Scientist: Which surface of this HalOD1 output domain-containing protein from an unclassified Halomarina does the minibinder cover?

The target sequence is MYAEDQDEFVLRYDVEPGVRISTAVAEATAIASRSAVSDLPPLTEAVDPDALDALSEAVGFGSFSFSYNGYQVTIDGVDAVILTRGDADGGIPG

The starting binder is SEEVFGYYARRPFDDAQIERIIRLLRRAYERRARREGLELRIYVDVYVDEDGEYVLEIEVRLRPR

The predicted pose of the binder on its target:
Amino acid sequence: MYAEDQDEFVLRYDVEPGVRISTAVAEATAIASRSAVSDLPPLTEAVDPDALDALSEAVGFGSFSFSYNGYQVTIDGVDAVILTRGDADGGIPG
Amino acid sequence: SEEVFGYYARRPFDDAQIERIIRLLRRAYERRARREGLELRIYVDVYVDEDGEYVLEIEVRLRPR
């Protein structure tokens, strides 16, 4: 049984001024998975995109994270979307 | 149950801001919870850490009924 969950870094997507966080998440995920945005599972199936945008504005500083399309998505402040992959392959419990 | 959202911040918050965040989180996940037949639970913890900083932690979980 593997004891380590690996949050392996996949991608940092820098969010340009005026870009909605929900858009940035979709774009970052498309890049990471080498897919078109239109080929991703709809973000609305994981989280309401308008509520996500409002949350990012309301929380301001700090970080929040959620799961989407097999990635852990972390929003760090208002500047970046960070994708990690929380999978345990390759690890052996110590 | 599955934790679907986590938030961590070190700074003061007033009660109104916390209530706004809770309302937005309920909105963010209520459609998914209904579609999947799961209960939506929001856990909020507010405390002072070792450095004297005011900390807000929020966790959203979707769990079987």

Colleague: It covers a helical stretch, Thr44 to Val59, and a strand, Ser63 to Ser67. The binder's first strand pairs with that strand, while its first helix lies across target residues including Val47, Ala51 and Leu55. All structures and binding effects here are predicted from computer models, not measured.

Scientist: Each round edits the best binder so far, the parent. What does G6H do? Gly6, in the first strand, makes a backbone hydrogen bond with the target's Ser65.

Colleague: Predicted affinity rises, and the edit is kept. His6 makes the same bond, while binder Tyr7 loses its bond to target Val59. The contacts don't explain the gain, though replacing a flexible glycine may steady the strand.

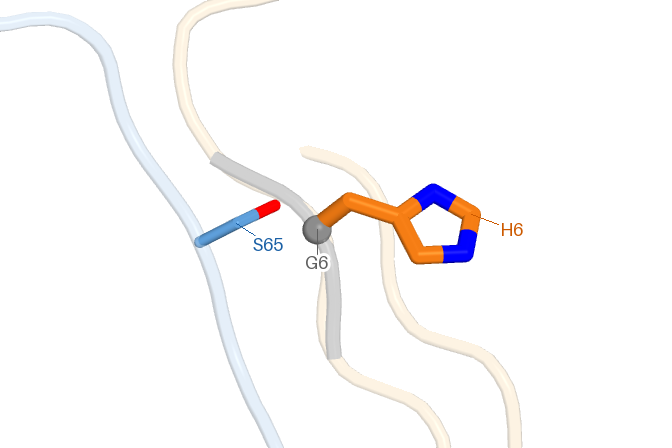
G6H beside target Ser65, with the old side chain gray, the new one orange and target residues blue. Dashes in these pictures mark polar contacts in a single prediction; some don't hold up in repeat predictions, and the text doesn't count them.

Scientist: And Y7L? Tyr7 lies against the target's Val59, Gly62, Ser63 and Phe64, and hydrogen-bonds to the Phe61 backbone.

Colleague: It is predicted to be strongly deleterious, and the variant finds no reliable placement on the target. This parent may depend on tyrosine's broad contact and hydrogen bond.

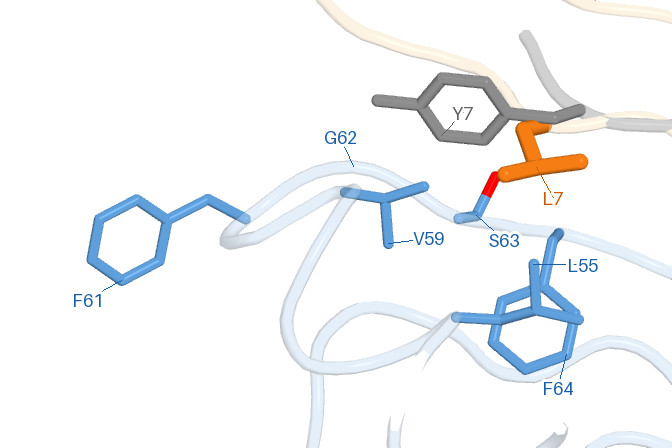
Y7L with target Leu55, Val59 and Phe61 through Phe64.

Scientist: What about Y7L/A28L? Tyr7 starts with those same contacts, and Ala28, in the first helix, shares a backbone hydrogen bond with target Asp48.

Colleague: The modelled interface improves, making this the parent. Leu28 keeps the bond and nestles against target Val47, Ala51 and Leu52. Leu7 meets target Val59 and Phe64, and binder Phe13 joins it at Val59, although Ile21 leaves Val59 and Arg32 leaves target Ala46. Since Y7L alone fares badly, A28L makes the difference, probably by filling a hydrophobic patch that alanine cannot reach.

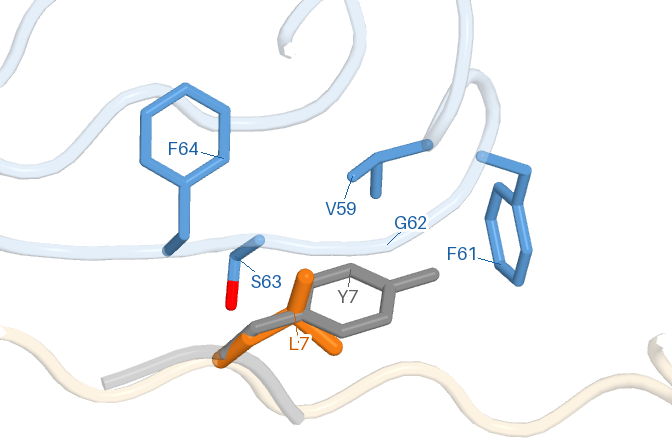
Y7L with target Val59 and Phe61 through Phe64.

Scientist: Next is Y8F/D14T. Tyr8 pairs through its backbone with target Ser63, and Asp14, in a loop, has no lasting contact with the target.

Colleague: The pair is predicted to be neutral, so the parent stays. Phe8 keeps the pairing and Thr14 stays clear of the target. The tyrosine hydroxyl seems dispensable.

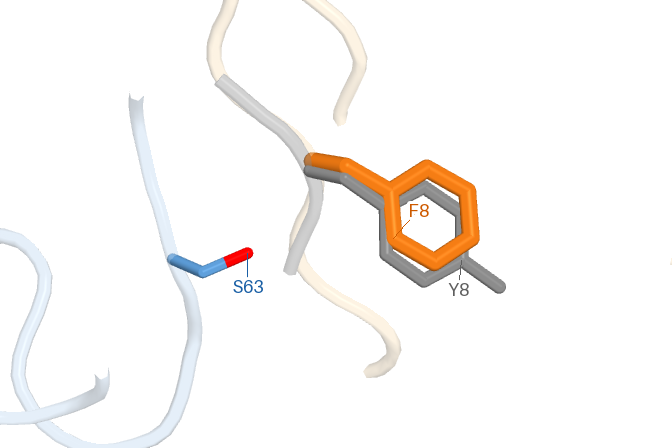
Y8F beside target Ser63.

Scientist: How about A9N/I21Y? Ala9 grazes the target's Phe61 and Gly62, while Ile21, in the helix, now rests on target Leu55.

Colleague: Predicted affinity falls sharply. Asn9 makes no stable contact, and Tyr21 meets target Ala58 and Val59 instead. Binder Phe5 loses target Leu55, and binder Arg11 and Phe13 lose their links to Val59. The bulky ring may crowd its neighbors, but either edit could be responsible.

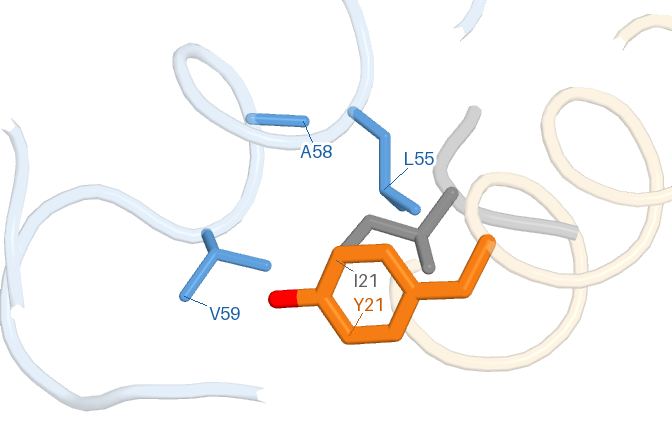
I21Y with target Leu55, Ala58 and Val59.

Scientist: What happens with L7Y/R20N? Leu7 sits against target Val59 and Phe64, and Arg20, in the helix, skims target Ala54 and Ala58.

Colleague: The modelled interface deteriorates badly. Tyr7 hydrogen-bonds to the target backbone at Val59 and Phe61, but binder Phe13 loses Val59, and Asn20 only brushes Ala58. Tyrosine may suit the rearranged interface less well, or asparagine, a poor helix former, may be the cost.

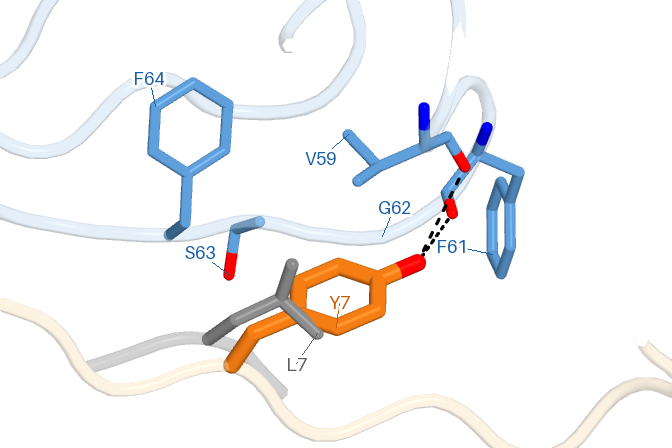
L7Y with target Val59 and Phe61 through Phe64.

Scientist: And A9Q/R11W? Ala9 lightly touches target Phe61 and Gly62. Arg11, in the loop, hydrogen-bonds to the backbone of target Val59 and Phe61 and leans on the latter.

Colleague: Predicted affinity holds about level, and the parent stays. Trp11 has no settled contact, but Gln9 meets target Gly62. Binder Val4 pairs with target Ser67, and Gln17 and Arg20 engage target Ala58, while Phe13 and Leu25 lose their hydrophobic contacts. Gains and losses may cancel.

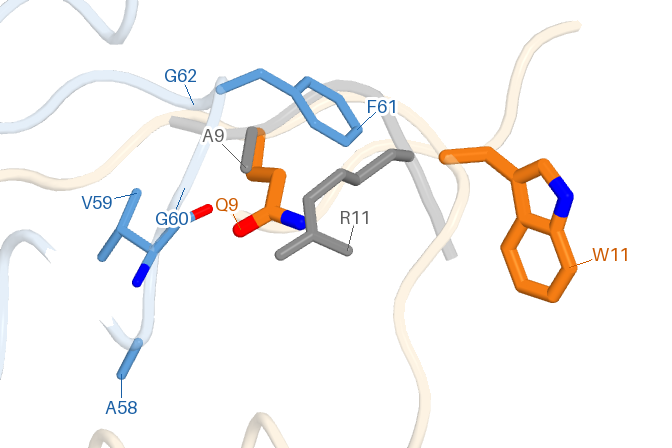
R11W and A9Q with target Ala58 through Gly62.

Scientist: What of Y8F/L40R? Tyr8 has its backbone bond to target Ser63, and Leu40, in the second strand, makes no regular contact with the target.

Colleague: This is predicted to be beneficial, and both edits carry forward. Phe8 keeps the bond and Arg40 stays off the target, but binder Arg27 gains a salt bridge with target Asp48. Added positive charge may suit this acidic target. The earlier neutral round with Y8F points toward L40R, though that edit is not isolated.

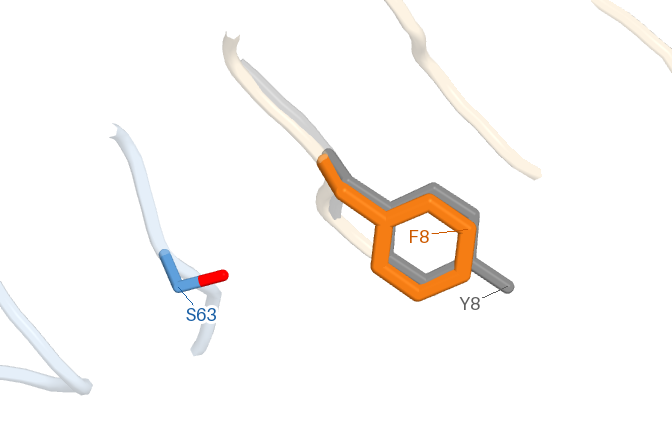
Y8F next to target Ser63.

Scientist: Then F13Y/L28P? Phe13 lies on target Val59. Leu28 covers target Val47, Ala51 and Leu52 and bonds to the Asp48 backbone.

Colleague: They are predicted to be very harmful. Tyr13 keeps Val59 and adds a hydrogen bond to its backbone, but Pro28 touches only Asp48, without the bond. Binder Arg27 loses both its salt bridge and target Ala51. Proline is the likelier cause, since it lacks a backbone NH and distorts helices.

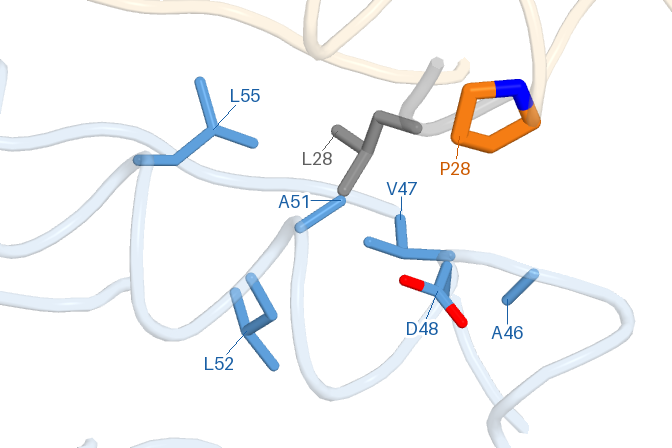
L28P with target Val47, Asp48, Ala51, Leu52 and Leu55.

Scientist: How does F5I/R11Y fare? Phe5, in the first strand, presses against target Leu55 and Phe64. In this parent, Arg11 bonds to the backbone of target Ala58 and Val59.

Colleague: Predicted affinity falls steeply. Ile5 only grazes target Phe64, Ser65 and Phe66, and Tyr11 keeps no hold on the target. Isoleucine seems too short to reach Leu55, though losing the arginine could also contribute.

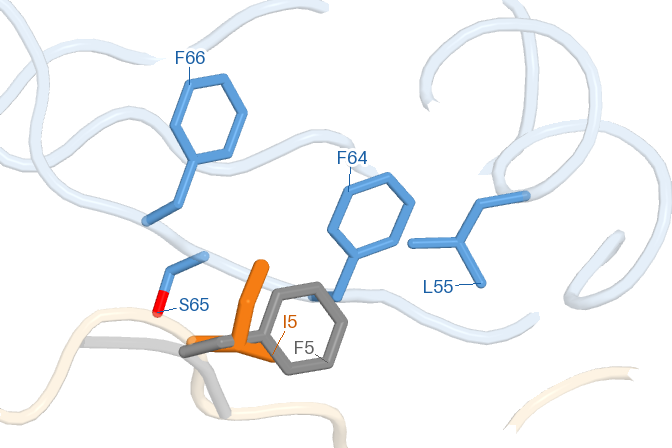
F5I with target Leu55, Phe64, Ser65 and Phe66.

Scientist: What about F8S? Phe8 makes the backbone bond with target Ser63.

Colleague: The modelled interface deteriorates greatly. Ser8 preserves that bond, yet binder Phe13 loses target Val59. The ring may support the binder's own strand and adjoining loop, so a side chain could matter even where the interface uses only the backbone.

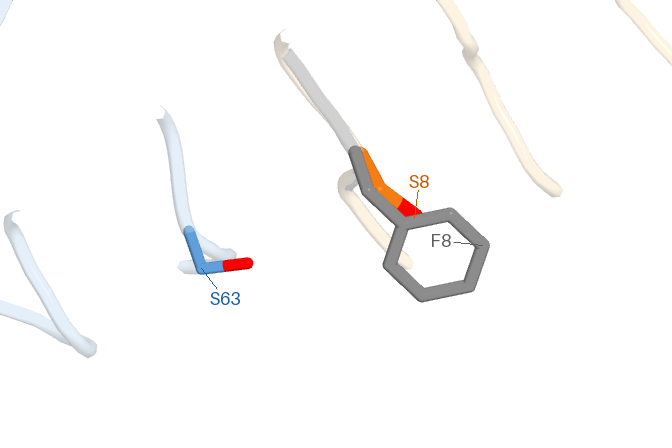
F8S beside target Ser63.

Scientist: And L28K? Leu28 has its contacts with target Val47, Ala51 and Leu52, plus the bond to Asp48.

Colleague: It is predicted to be severely deleterious, with no dependable binding arrangement. Although target Asp48 is close, lysine would probably have to bury its charge among nonpolar side chains.

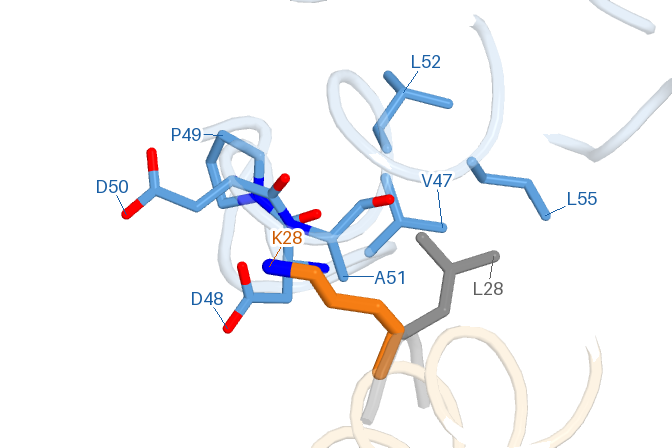
L28K laid onto the parent's pose, with target Val47 through Leu52 and Leu55.

Scientist: What does F5I/R31E do? Phe5 touches target Leu55 and Phe64, and Arg31, in the helix, just brushes target Thr44.

Colleague: There is a large fall in predicted affinity. Ile5 meets Phe64 but again misses Leu55, Glu31 is out of steady contact, and binder Arg27 loses target Ala51. Both weaker packing and a negative charge near an acidic surface are plausible causes.

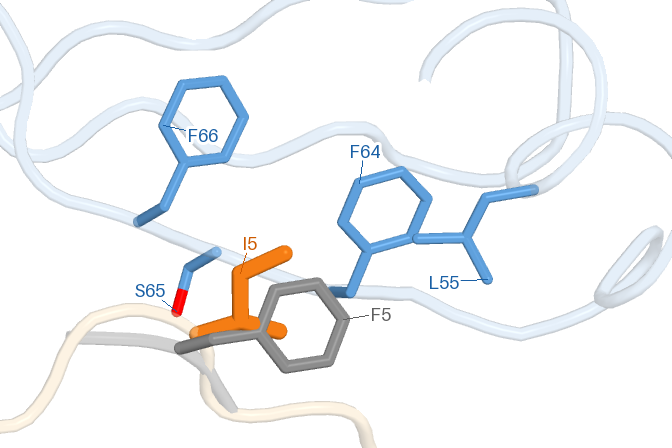
F5I among target Leu55, Phe64, Ser65 and Phe66.

Scientist: And R11M/R31E? Arg11 bonds to the backbone of target Ala58 and Val59, while Arg31 has its light touch on target Thr44.

Colleague: Together they are predicted to be highly harmful. Met11 merely skims Val59, and Glu31 again holds nothing. Methionine cannot donate arginine's side-chain hydrogen bonds, but the round with Trp11 suggests those are replaceable. The loss of positive charge may matter too.

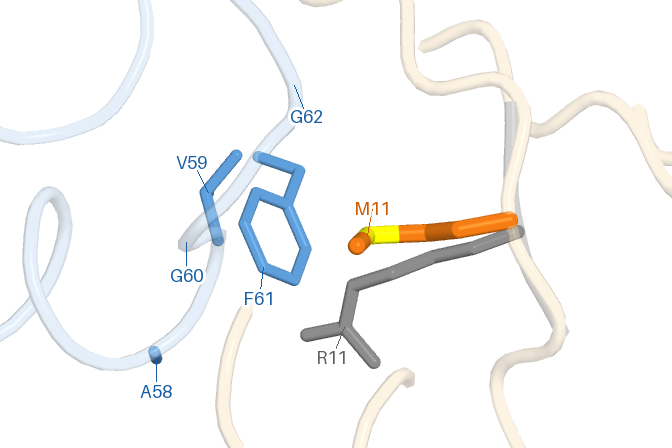
R11M with target Ala58 through Gly62.

Scientist: How about F8Y/R20H? Phe8 pairs with target Ser63, and Arg20 sits at the fringe of target Ala54 and Ala58.

Colleague: These are predicted to be harmless, with no real gain, so the parent stays. Tyr8 keeps the pairing and His20 grazes Ala58. Position 8 apparently accepts either ring, and position 20 need not be arginine.

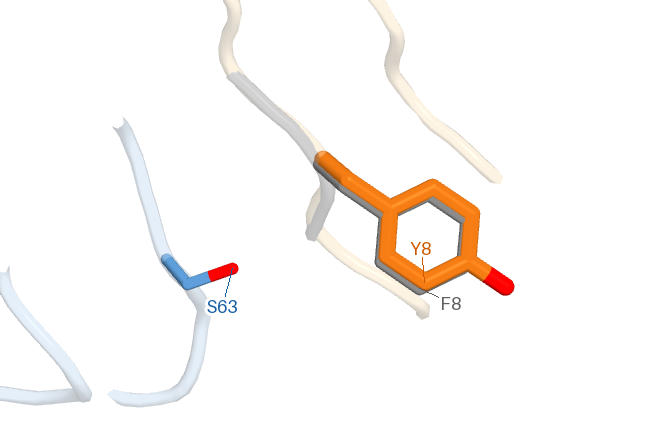
F8Y beside target Ser63.

Scientist: What about L7V? Leu7 contacts the target's Val59 and Phe64.

Colleague: Predicted affinity falls. Val7 keeps Val59 but loses Phe64, presumably because it is shorter. Binder Phe5 gains target Leu52 and Phe66, and binder Arg27 settles against target Asp48, apparently without making up the loss.

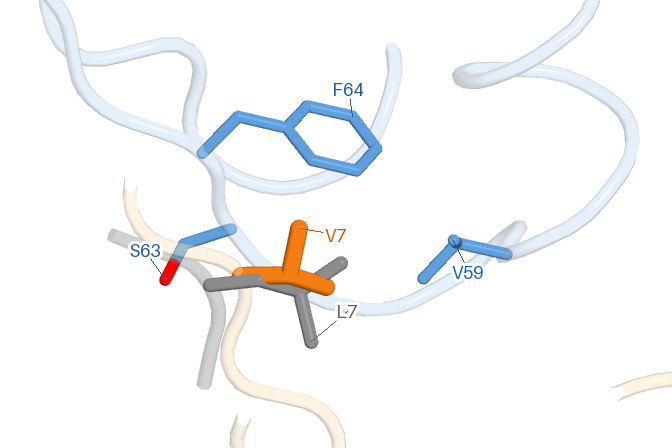
L7V with target Val59, Ser63 and Phe64.

Scientist: Which design comes out best overall?

Colleague: The one carrying G6H/Y7L/Y8F/A28L/L40R. Its interface is modelled with confidence, and its predicted affinity is far above the starting binder's.

Its sequence is SEEVFHLFARRPFDDAQIERIIRLLRRLYERRARREGLERRIYVDVYVDEDGEYVLEIEVRLRPR

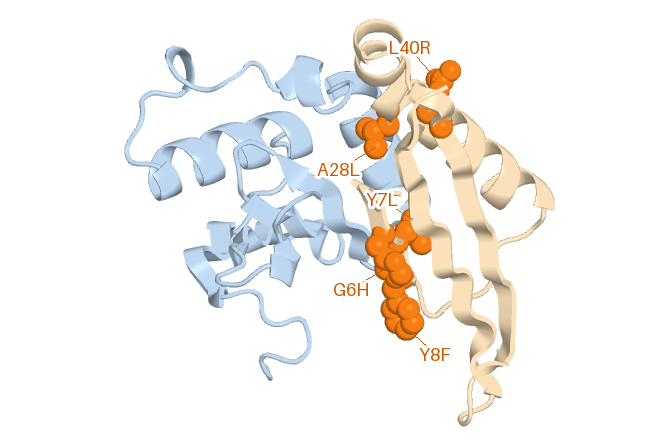
The whole final complex, with the target pale blue, the binder pale orange and side chains that differ from the start as orange spheres.

Scientist: So what does this target want from a binder?

Colleague: The predictions favor strand pairing beside a well-filled hydrophobic surface. Binder positions 6 and 8 bond to the backbone of target Ser65 and Ser63, with histidine preferred over glycine at 6 and an aromatic ring at 8. Phe5 and Leu7 reach target Phe64 while covering Leu55 and Val59 respectively, and binder Phe13 adds to the cover on Val59.

On the binder's helix, Leu28 is the best-supported choice, meeting target Val47, Ala51 and Leu52. Leu24 and Leu25 cover target Leu55, and Tyr29 covers Val47. Around the rim, binder Arg27 pairs with target Asp48, and Arg11 and Arg35 bond to the target's backbone.

The predictions disfavor lysine at 28, serine at 8, valine at 7, and leucine at 7 without Leu28. Proline at 28, isoleucine at 5, tyrosine at 21 and glutamate at 31 also look best avoided, though each appears only alongside another edit.